# Building a binder on an ABC transporter domain, one step at a time

The surface to be covered is a patch of neighboring strands on a bacterial ABC transporter domain-containing protein, the target. Valines, isoleucines and a phenylalanine give the patch a greasy center, while acidic and basic side chains sit around it. A binder here has two jobs: pair with the strands through its backbone, and match its side chains to a surface that changes from oily to charged over a short distance.

The structures below are computed models, and each outcome is a predicted change in binding, not a laboratory measurement.

Target sequence: MPDESFLYEKLSGREFLQFVAEMRGLSRAETADGIAREVERFDLADYLDDLIESYSHGMKQRLVFASALVHDPPVLVVDEPTVGLDPRSVRLVKDLMRARAAAGKIVFMSTHTLSIAEEVADRIGIIDRGNLNFLGTLDKLRDEMSLQQRSLEHLFLELTAEDDCHGNPARGAPS

Starting binder sequence: PPLAGFAFGDDGGAVPSIIFSEDDEDLDPEERRRLLRRAAERMLEELAEENPSFSRSLLDDAVFLSFRR

In silico complex, binder last:
Amino acid sequence: MPDESFLYEKLSGREFLQFVAEMRGLSRAETADGIAREVERFDLADYLDDLIESYSHGMKQRLVFASALVHDPPVLVVDEPTVGLDPRSVRLVKDLMRARAAAGKIVFMSTHTLSIAEEVADRIGIIDRGNLNFLGTLDKLRDEMSLQQRSLEHLFLELTAEDDCHGNPARGAPS
Amino acid sequence: PPLAGFAFGDDGGAVPSIIFSEDDEDLDPEERRRLLRRAAERMLEELAEENPSFSRSLLDDAVFLSFRR
Repeated sequence: MPDESFLYEKLSGREFLQFVAEMRGLSRAETADGIAREVERFDLADYLDDLIESYSHGMKQRLVFASALVHDPPVLVVDEPTVGLDPRSVRLVKDLMRARAAAGKIVFMSTHTLSIAEEVADRIGIIDRGNLNFLGTLDKLRDEMSLQQRSLEHLFLELTAEDDCHGNPARGAPS
Repeated sequence: PPLAGFAFGDDGGAVPSIIFSEDDEDLDPEERRRLLRRAAERMLEELAEENPSFSRSLLDDAVFLSFRR
């Protein structure tokens, strides 16, 4: 099958949302309601009928979010939803996360940005070297760091630091 | 709230987060998705022990979205 992102660019934003809603089995009324809701949420109205190929990167990301939400799923898992976004778009993502949670829906989000996790997360999992090394509340993590006389900021810098000494196997550096 | 809150069917909400270390950012997309699903399953299982209305079967209807290449 062709790359989905390639096919998306030959559609308008509206056509793409309609296609996704049909794939999810939404009725005509559910499709109209879902599209209207997400178009308003992501402020898509001004370019919804333009071809996706004309969208900026941020416009495409908003459309991808809208497509994931048109059928109102019970759980959304998002990998790095704020990477490369301007501050206004980051706010929209944060507001989405809170709105979904307030509606009784579940959002799991990966991020490598501590301030985002602190702002919106109730529980944090820390994956390091392919292992889930911590799972719990921010309060529990802060308590553990306090016993070690360390800060969350210091821990986060250690976990997210870019460093050739971390055994990058693609470069053949000695380990 | 004194406990982490998943809001199933009420207006109280939570957004669980999964933080990757820099080393795990080099994982291929399939491996990252598998780790994210495992973390989500673990979080739901812990909540189910506290509140049986939480269920890892909710992930059967989950949408996975990635903004990485």

The binder's first strand, residues 14 to 20, forms backbone hydrogen bonds with target residues in two stretches, M109 to T111 and D122 to I127. Its second strand, residues 63 to 65, pairs with target V75 to D79. Between them in sequence, helix 1 lays A40, M43 and L44 against target F108.

Each step makes one or two substitutions in the parent, the best design so far. A substitution is kept only if the new design is predicted to beat that parent.

## Step 1: P16S

Binder P16 sits in the first strand, where it packs against target F108 and shares a backbone hydrogen bond with target M109. The substitution puts a small polar serine there.

P16S is predicted to be beneficial, and it becomes part of the parent. S16 still touches F108 and now has backbone hydrogen bonds with both V107 and M109 of the target. Proline lacks the backbone N–H that other residues have, so serine probably lets this strand pair more completely.

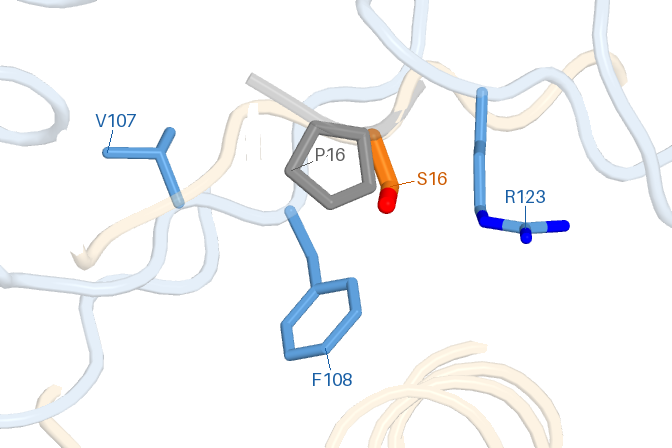
P16S in close-up, with the old side chain gray, the new one orange and target residues V107, F108 and R123 blue. Each close-up shows one of several predicted models, with close polar atoms joined by dashes; the description keeps to bonds found in a majority of the models.

## Step 2: F20Y/F54V

Binder F20, at the end of the first strand, packs on target S110 and I127. Binder F54, in a loop after helix 1, rests on target I106. One substitution adds a hydroxyl to a ring; the other replaces a ring with a smaller side chain.

The double mutant is a poorer predicted binder than the parent, so neither change is kept. Y20 holds its old contacts and adds a hydrogen bond to target D79, while V54 still reaches I106. Valine offers less nonpolar surface than phenylalanine, which may contribute, but the two effects cannot be separated.

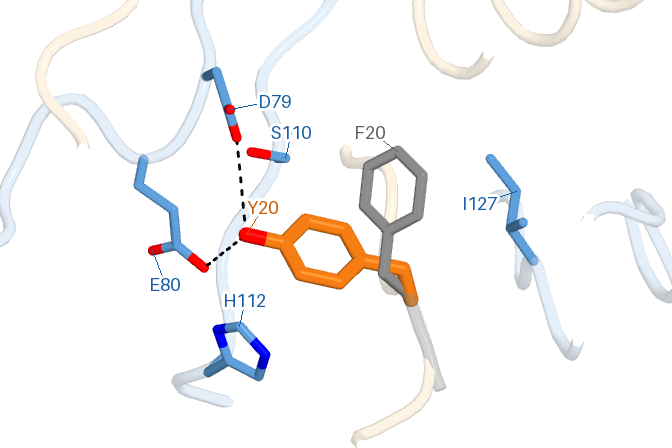
F20Y in close-up, with target residues D79, E80, S110, H112 and I127.

## Step 3: R37W/L44M

Both positions are in helix 1. Binder R37 has no lasting contact with the target, whereas binder L44 packs on target I106 and F108. The substitutions bring in a large aromatic residue and a flexible nonpolar one.

Together they are expected to help, and both enter the parent. W37 now packs on target V77, and M44 keeps the same two neighbors that L44 had. Trading a charge for a broad nonpolar surface beside a valine is a plausible source of the gain, although L44M was not tested alone.

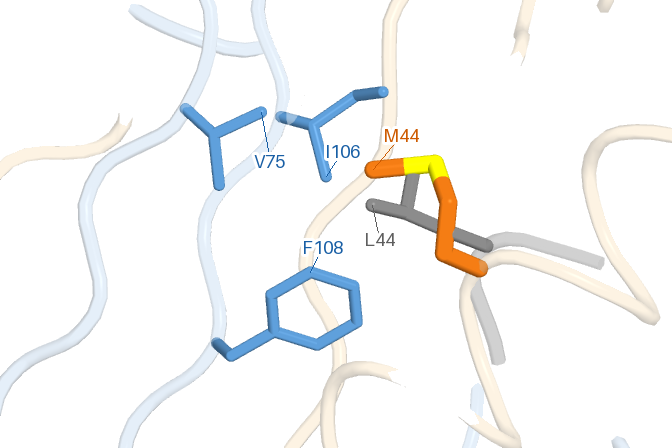
L44M in close-up, with target residues V75, I106 and F108.

## Step 4: S17T/R32L

Binder S17, in the first strand, has backbone hydrogen bonds with target R123 and G125. Binder R32, in helix 1, forms salt bridges with target D79 and E80. Threonine adds a methyl group at 17; leucine removes the charge at 32.

This pair is expected to hurt, and the parent stands. T17 keeps the backbone bonds and packs on target M109 and A117, but L32 has no steady partner. Losing a positive charge that faces two acids is a likely cause, with the share due to S17T unknown.

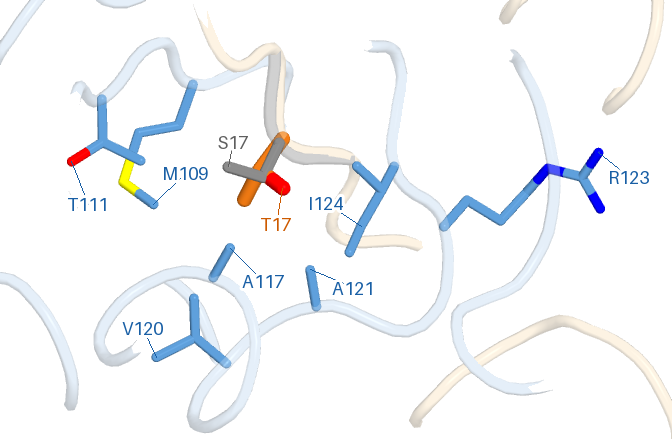
S17T in close-up, with target residues M109, T111, A117, V120, A121, R123 and I124.

## Step 5: A14E/L65I

Binder A14 opens the first strand, with backbone hydrogen bonds to target K105 and V107. Binder L65, in the second strand, packs on target P2, F65, A68, L76 and V78, and its backbone pairs with V77 and D79.

The prediction is neutral: the double mutant is neither better nor worse than the parent, which is retained. E14 gains a salt bridge with target R123 but also sits near the like charge of D122, so the two may offset. I65 stays nonpolar and keeps most of its old neighbors.

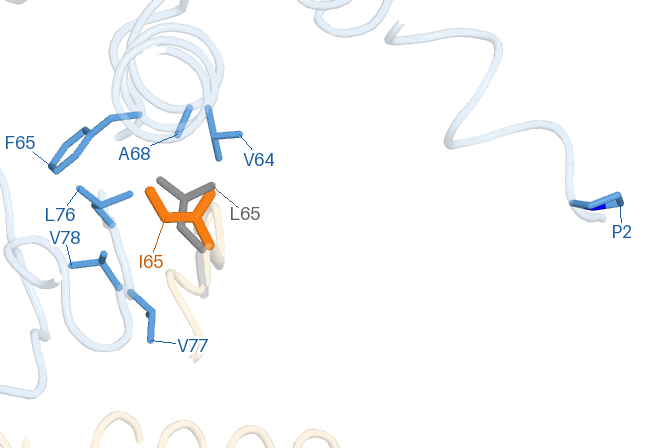
L65I in close-up, with target residues P2, V64, F65, A68, L76, V77 and V78.

## Step 6: D23A

Binder D23 lies in the loop after the first strand. It packs on target R129, but its negative charge is also close to target D128. Alanine removes that charge.

Predicted binding is essentially unchanged, and the parent keeps its aspartate. A23 still packs on R129. The attraction to R129 and the repulsion from D128 may have roughly cancelled, leaving little to lose.

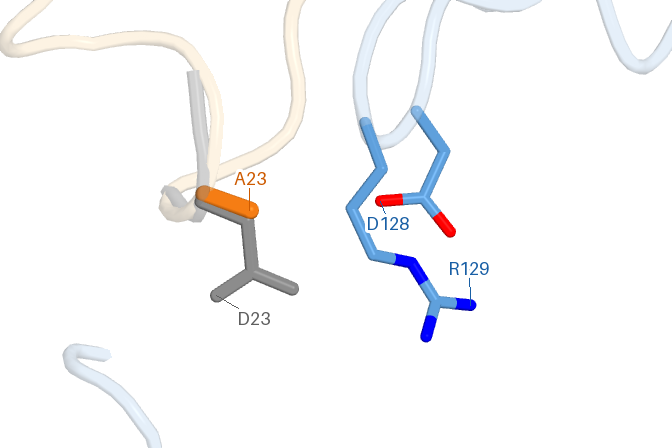
D23A in close-up, with target residues D128 and R129.

## Step 7: P2A

Binder P2, near the start of the chain, packs on target R98. Alanine is smaller and leaves the tail less rigid.

The substitution is predicted to be neutral, so the parent carries on as before. A2 has no steady contact with the target, which suggests that the touch on R98 contributed little.

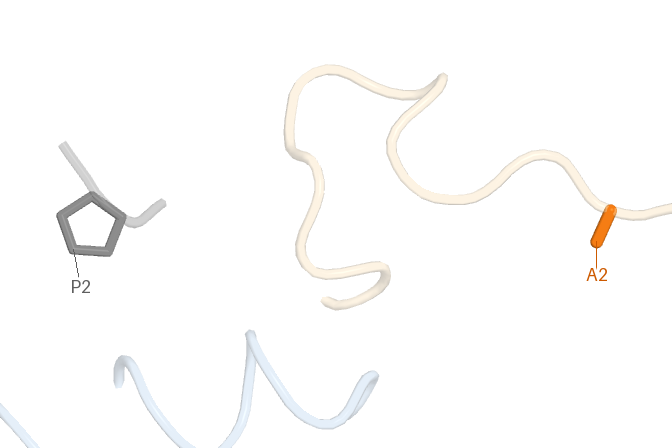
P2A in close-up, with the old binder laid onto the new pose and no target residue close enough to be drawn.

## Step 8: R33K/F67M

Binder R33, in helix 1, has no steady target contact. Binder F67, just past the second strand, packs on target Q61, V64, F65, V78 and P81 and has a backbone hydrogen bond with D79. The substitutions keep the charge at 33 and trade a ring for a flexible chain at 67.

The new design is predicted to bind about as well as the parent, which is not replaced. K33 still finds no partner. M67 keeps the backbone bond and packs on Q61, F65, E80 and P81; it is also large and nonpolar, which may be why the exchange is tolerated.

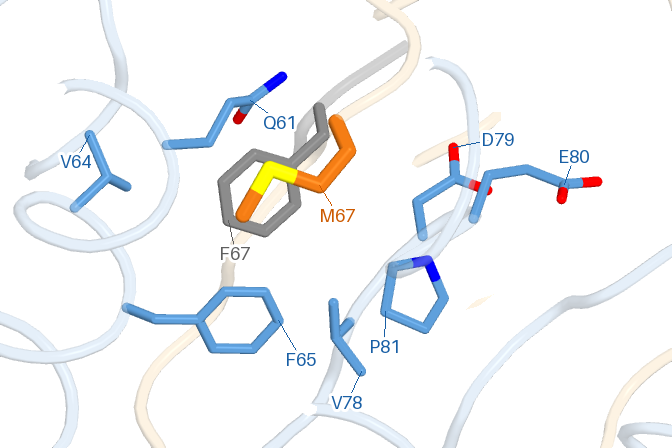
F67M in close-up, with target residues Q61, V64, F65, V78, D79, E80 and P81.

## Step 9: I18Q

Binder I18, in the middle of the first strand, packs on target I127 while its backbone pairs with M109 and T111. Glutamine is similar in length but polar.

I18Q is expected to be a weaker binder than the parent and is dropped. The backbone bonds survive, and Q18 even packs on M109 and S110 as well as I127. A polar side chain against oily I127 is probably a poor match, and the extra contacts do not make up for it.

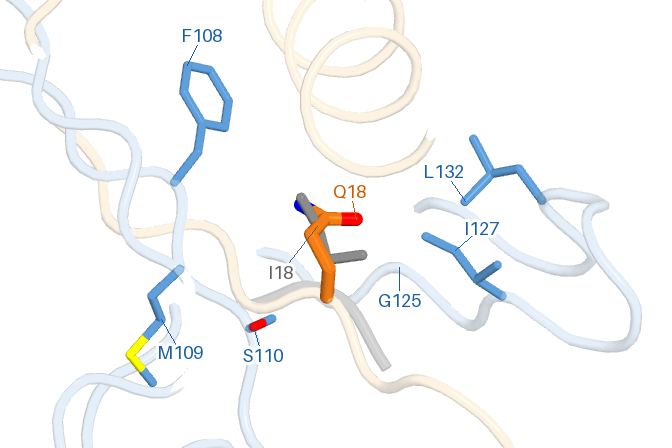
I18Q in close-up, with target residues F108, M109, S110, G125, I127 and L132.

## Step 10: D23E/F64M

Here binder D23, the loop residue between target D128 and R129, becomes a longer acid. Binder F64, in the second strand, packs on target V77 and becomes methionine.

No real change is predicted, and the parent is kept. E23 forms a salt bridge with R129 but comes near another acid, target D163, so gain and cost may again balance. M64 remains on V77.

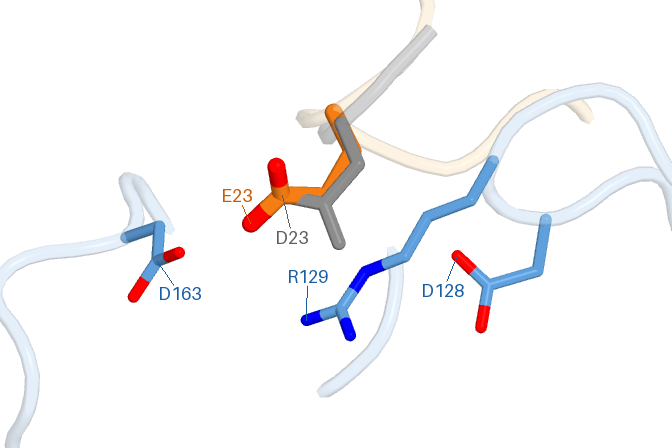
D23E in close-up, with target residues D128, R129 and D163.

## Step 11: A62V

Binder A62 sits just before the second strand and packs on target V75. Valine is larger and equally nonpolar.

This one is predicted to be deleterious, so alanine stays in the parent. V62 still packs on V75, while binder M43 loses its contact with target I124. These contacts do not clearly explain the result.

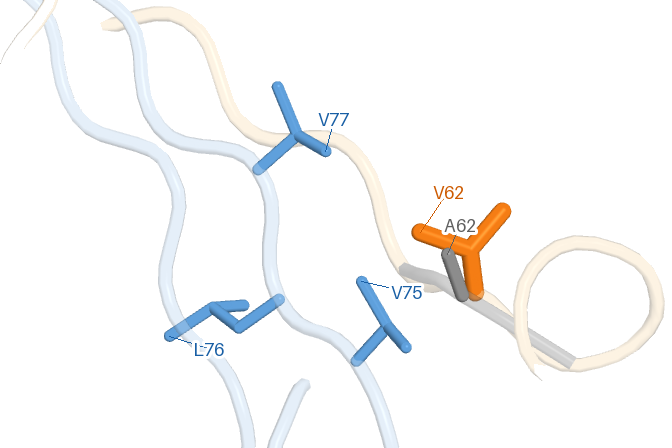
A62V in close-up, with target residues V75, L76 and V77.

## Step 12: L59I

Binder L59, in helix 2, makes only slight contact with target V75 and F108. Isoleucine has the same size and a different shape.

The two designs are predicted to be equivalent, and the parent is unchanged. I59 packs on F108, while binder F67 loses its contact with target V78. Such a conservative exchange would be expected to matter little.

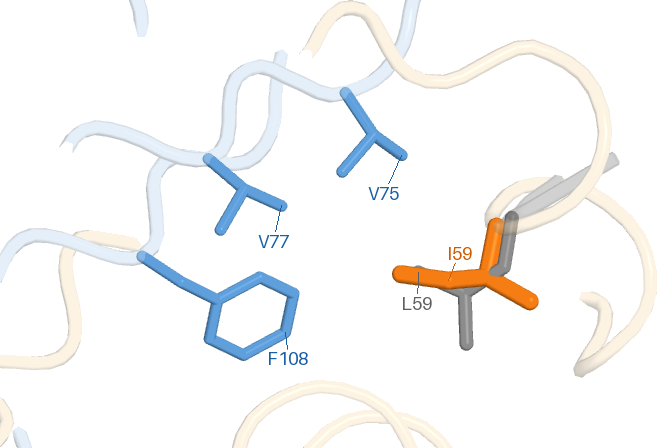
L59I in close-up, with target residues V75, V77 and F108.

## Step 13: A40V/L65E

Binder A40, in helix 1, packs on target F108. Binder L65 is the second-strand leucine from step 5, surrounded by nonpolar target residues. One substitution adds nonpolar bulk; the other introduces a negative charge.

The pair is a better predicted binder, and both changes join the parent. V40 reaches target V77 as well as F108. E65 gives up most of the oily contacts but hydrogen-bonds to the side chain and backbone of target S5, despite the like charge of E4 nearby. The added nonpolar contact and the new polar bonds could each help; the step does not show which matters more.

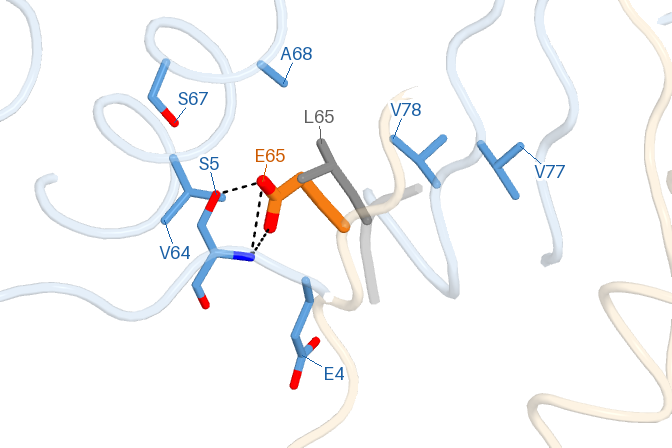
L65E in close-up, with target residues E4, S5, V64, S67, A68, V77 and V78.

## Step 14: A14M

Binder A14 still relies on backbone hydrogen bonds with target K105 and V107. Methionine gives it a long nonpolar side chain.

A14M is expected to hurt, and the parent keeps alanine. The backbone bonds remain, but M14 packs on target D122 and R123, both charged. An oily chain is probably poorly matched there.

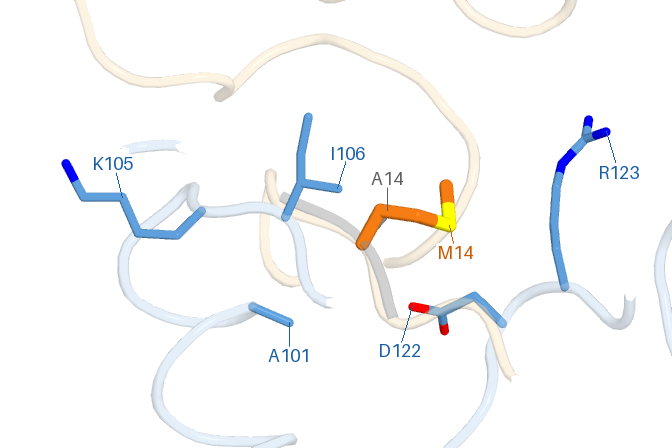
A14M in close-up, with target residues A101, K105, I106, D122 and R123.

## Step 15: S17F/F67W

In the current parent, the side chain of binder S17 hydrogen-bonds to the backbone of target M109 and packs on A117. Binder F67 still fills its largely nonpolar site around target F65. Both positions receive larger aromatic residues.

The double mutant is predicted to be a far weaker binder, and it is rejected. F17 touches more of the target, including I116, V120 and A121, but loses the side-chain hydrogen bond. W67 keeps its backbone bond to D79 but packs only on Q61. Excess size is a likely problem, though the blame cannot be divided between the two.

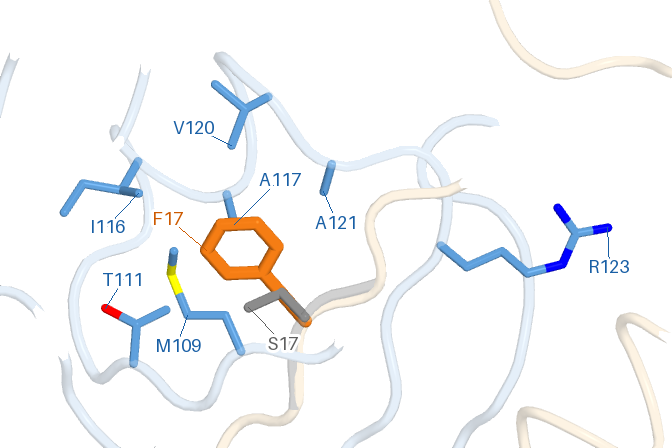
S17F in close-up, with target residues M109, T111, I116, A117, V120, A121 and R123.

## The final design

The best design is the parent left standing after the last step. It combines P16S, R37W, L44M, A40V and L65E, and is predicted to be a far stronger binder than the start.

Final binder sequence: PPLAGFAFGDDGGAVSSIIFSEDDEDLDPEERRRLLWRAVERMMEELAEENPSFSRSLLDDAVFESFRR

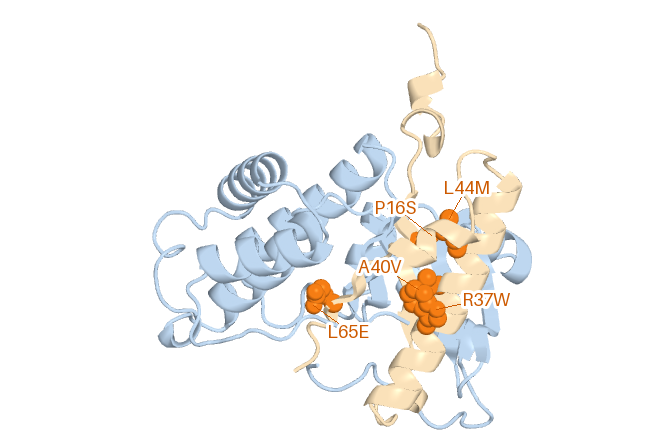
The whole final complex, with the target pale blue, the binder pale orange and the side chains that differ from the start shown as orange spheres.

## What this target wants from a binder

The predictions favor a first strand that pairs without interruption. Position 16 does better with serine than with proline, and position 18 should stay nonpolar against target I127. Position 17 looks best small: both larger residues came with losses, though always alongside another substitution. At 14, alanine is the safe choice; methionine is disfavored, and glutamate was neutral in a pair.

On helix 1, the predictions favor nonpolar side chains at 37, 40 and 44, facing target V77, I106 and F108, although each was tested with a partner. Arginine at 32 suits acidic D79 and E80, and its loss coincided with weaker predicted binding.

Around the second strand, position 62 favors alanine over valine. Position 65 accepts isoleucine and may profit from glutamate, which can bond with target S5. Position 67 wants a nonpolar side chain that fits: phenylalanine and methionine look similar, while tryptophan appeared only in a much poorer pair.

Position 23 is forgiving, since the charge there meets both attraction and repulsion. The main things to avoid are polar groups against the oily center, oily chains beside charged residues, and the assumption that more contact always means stronger predicted binding.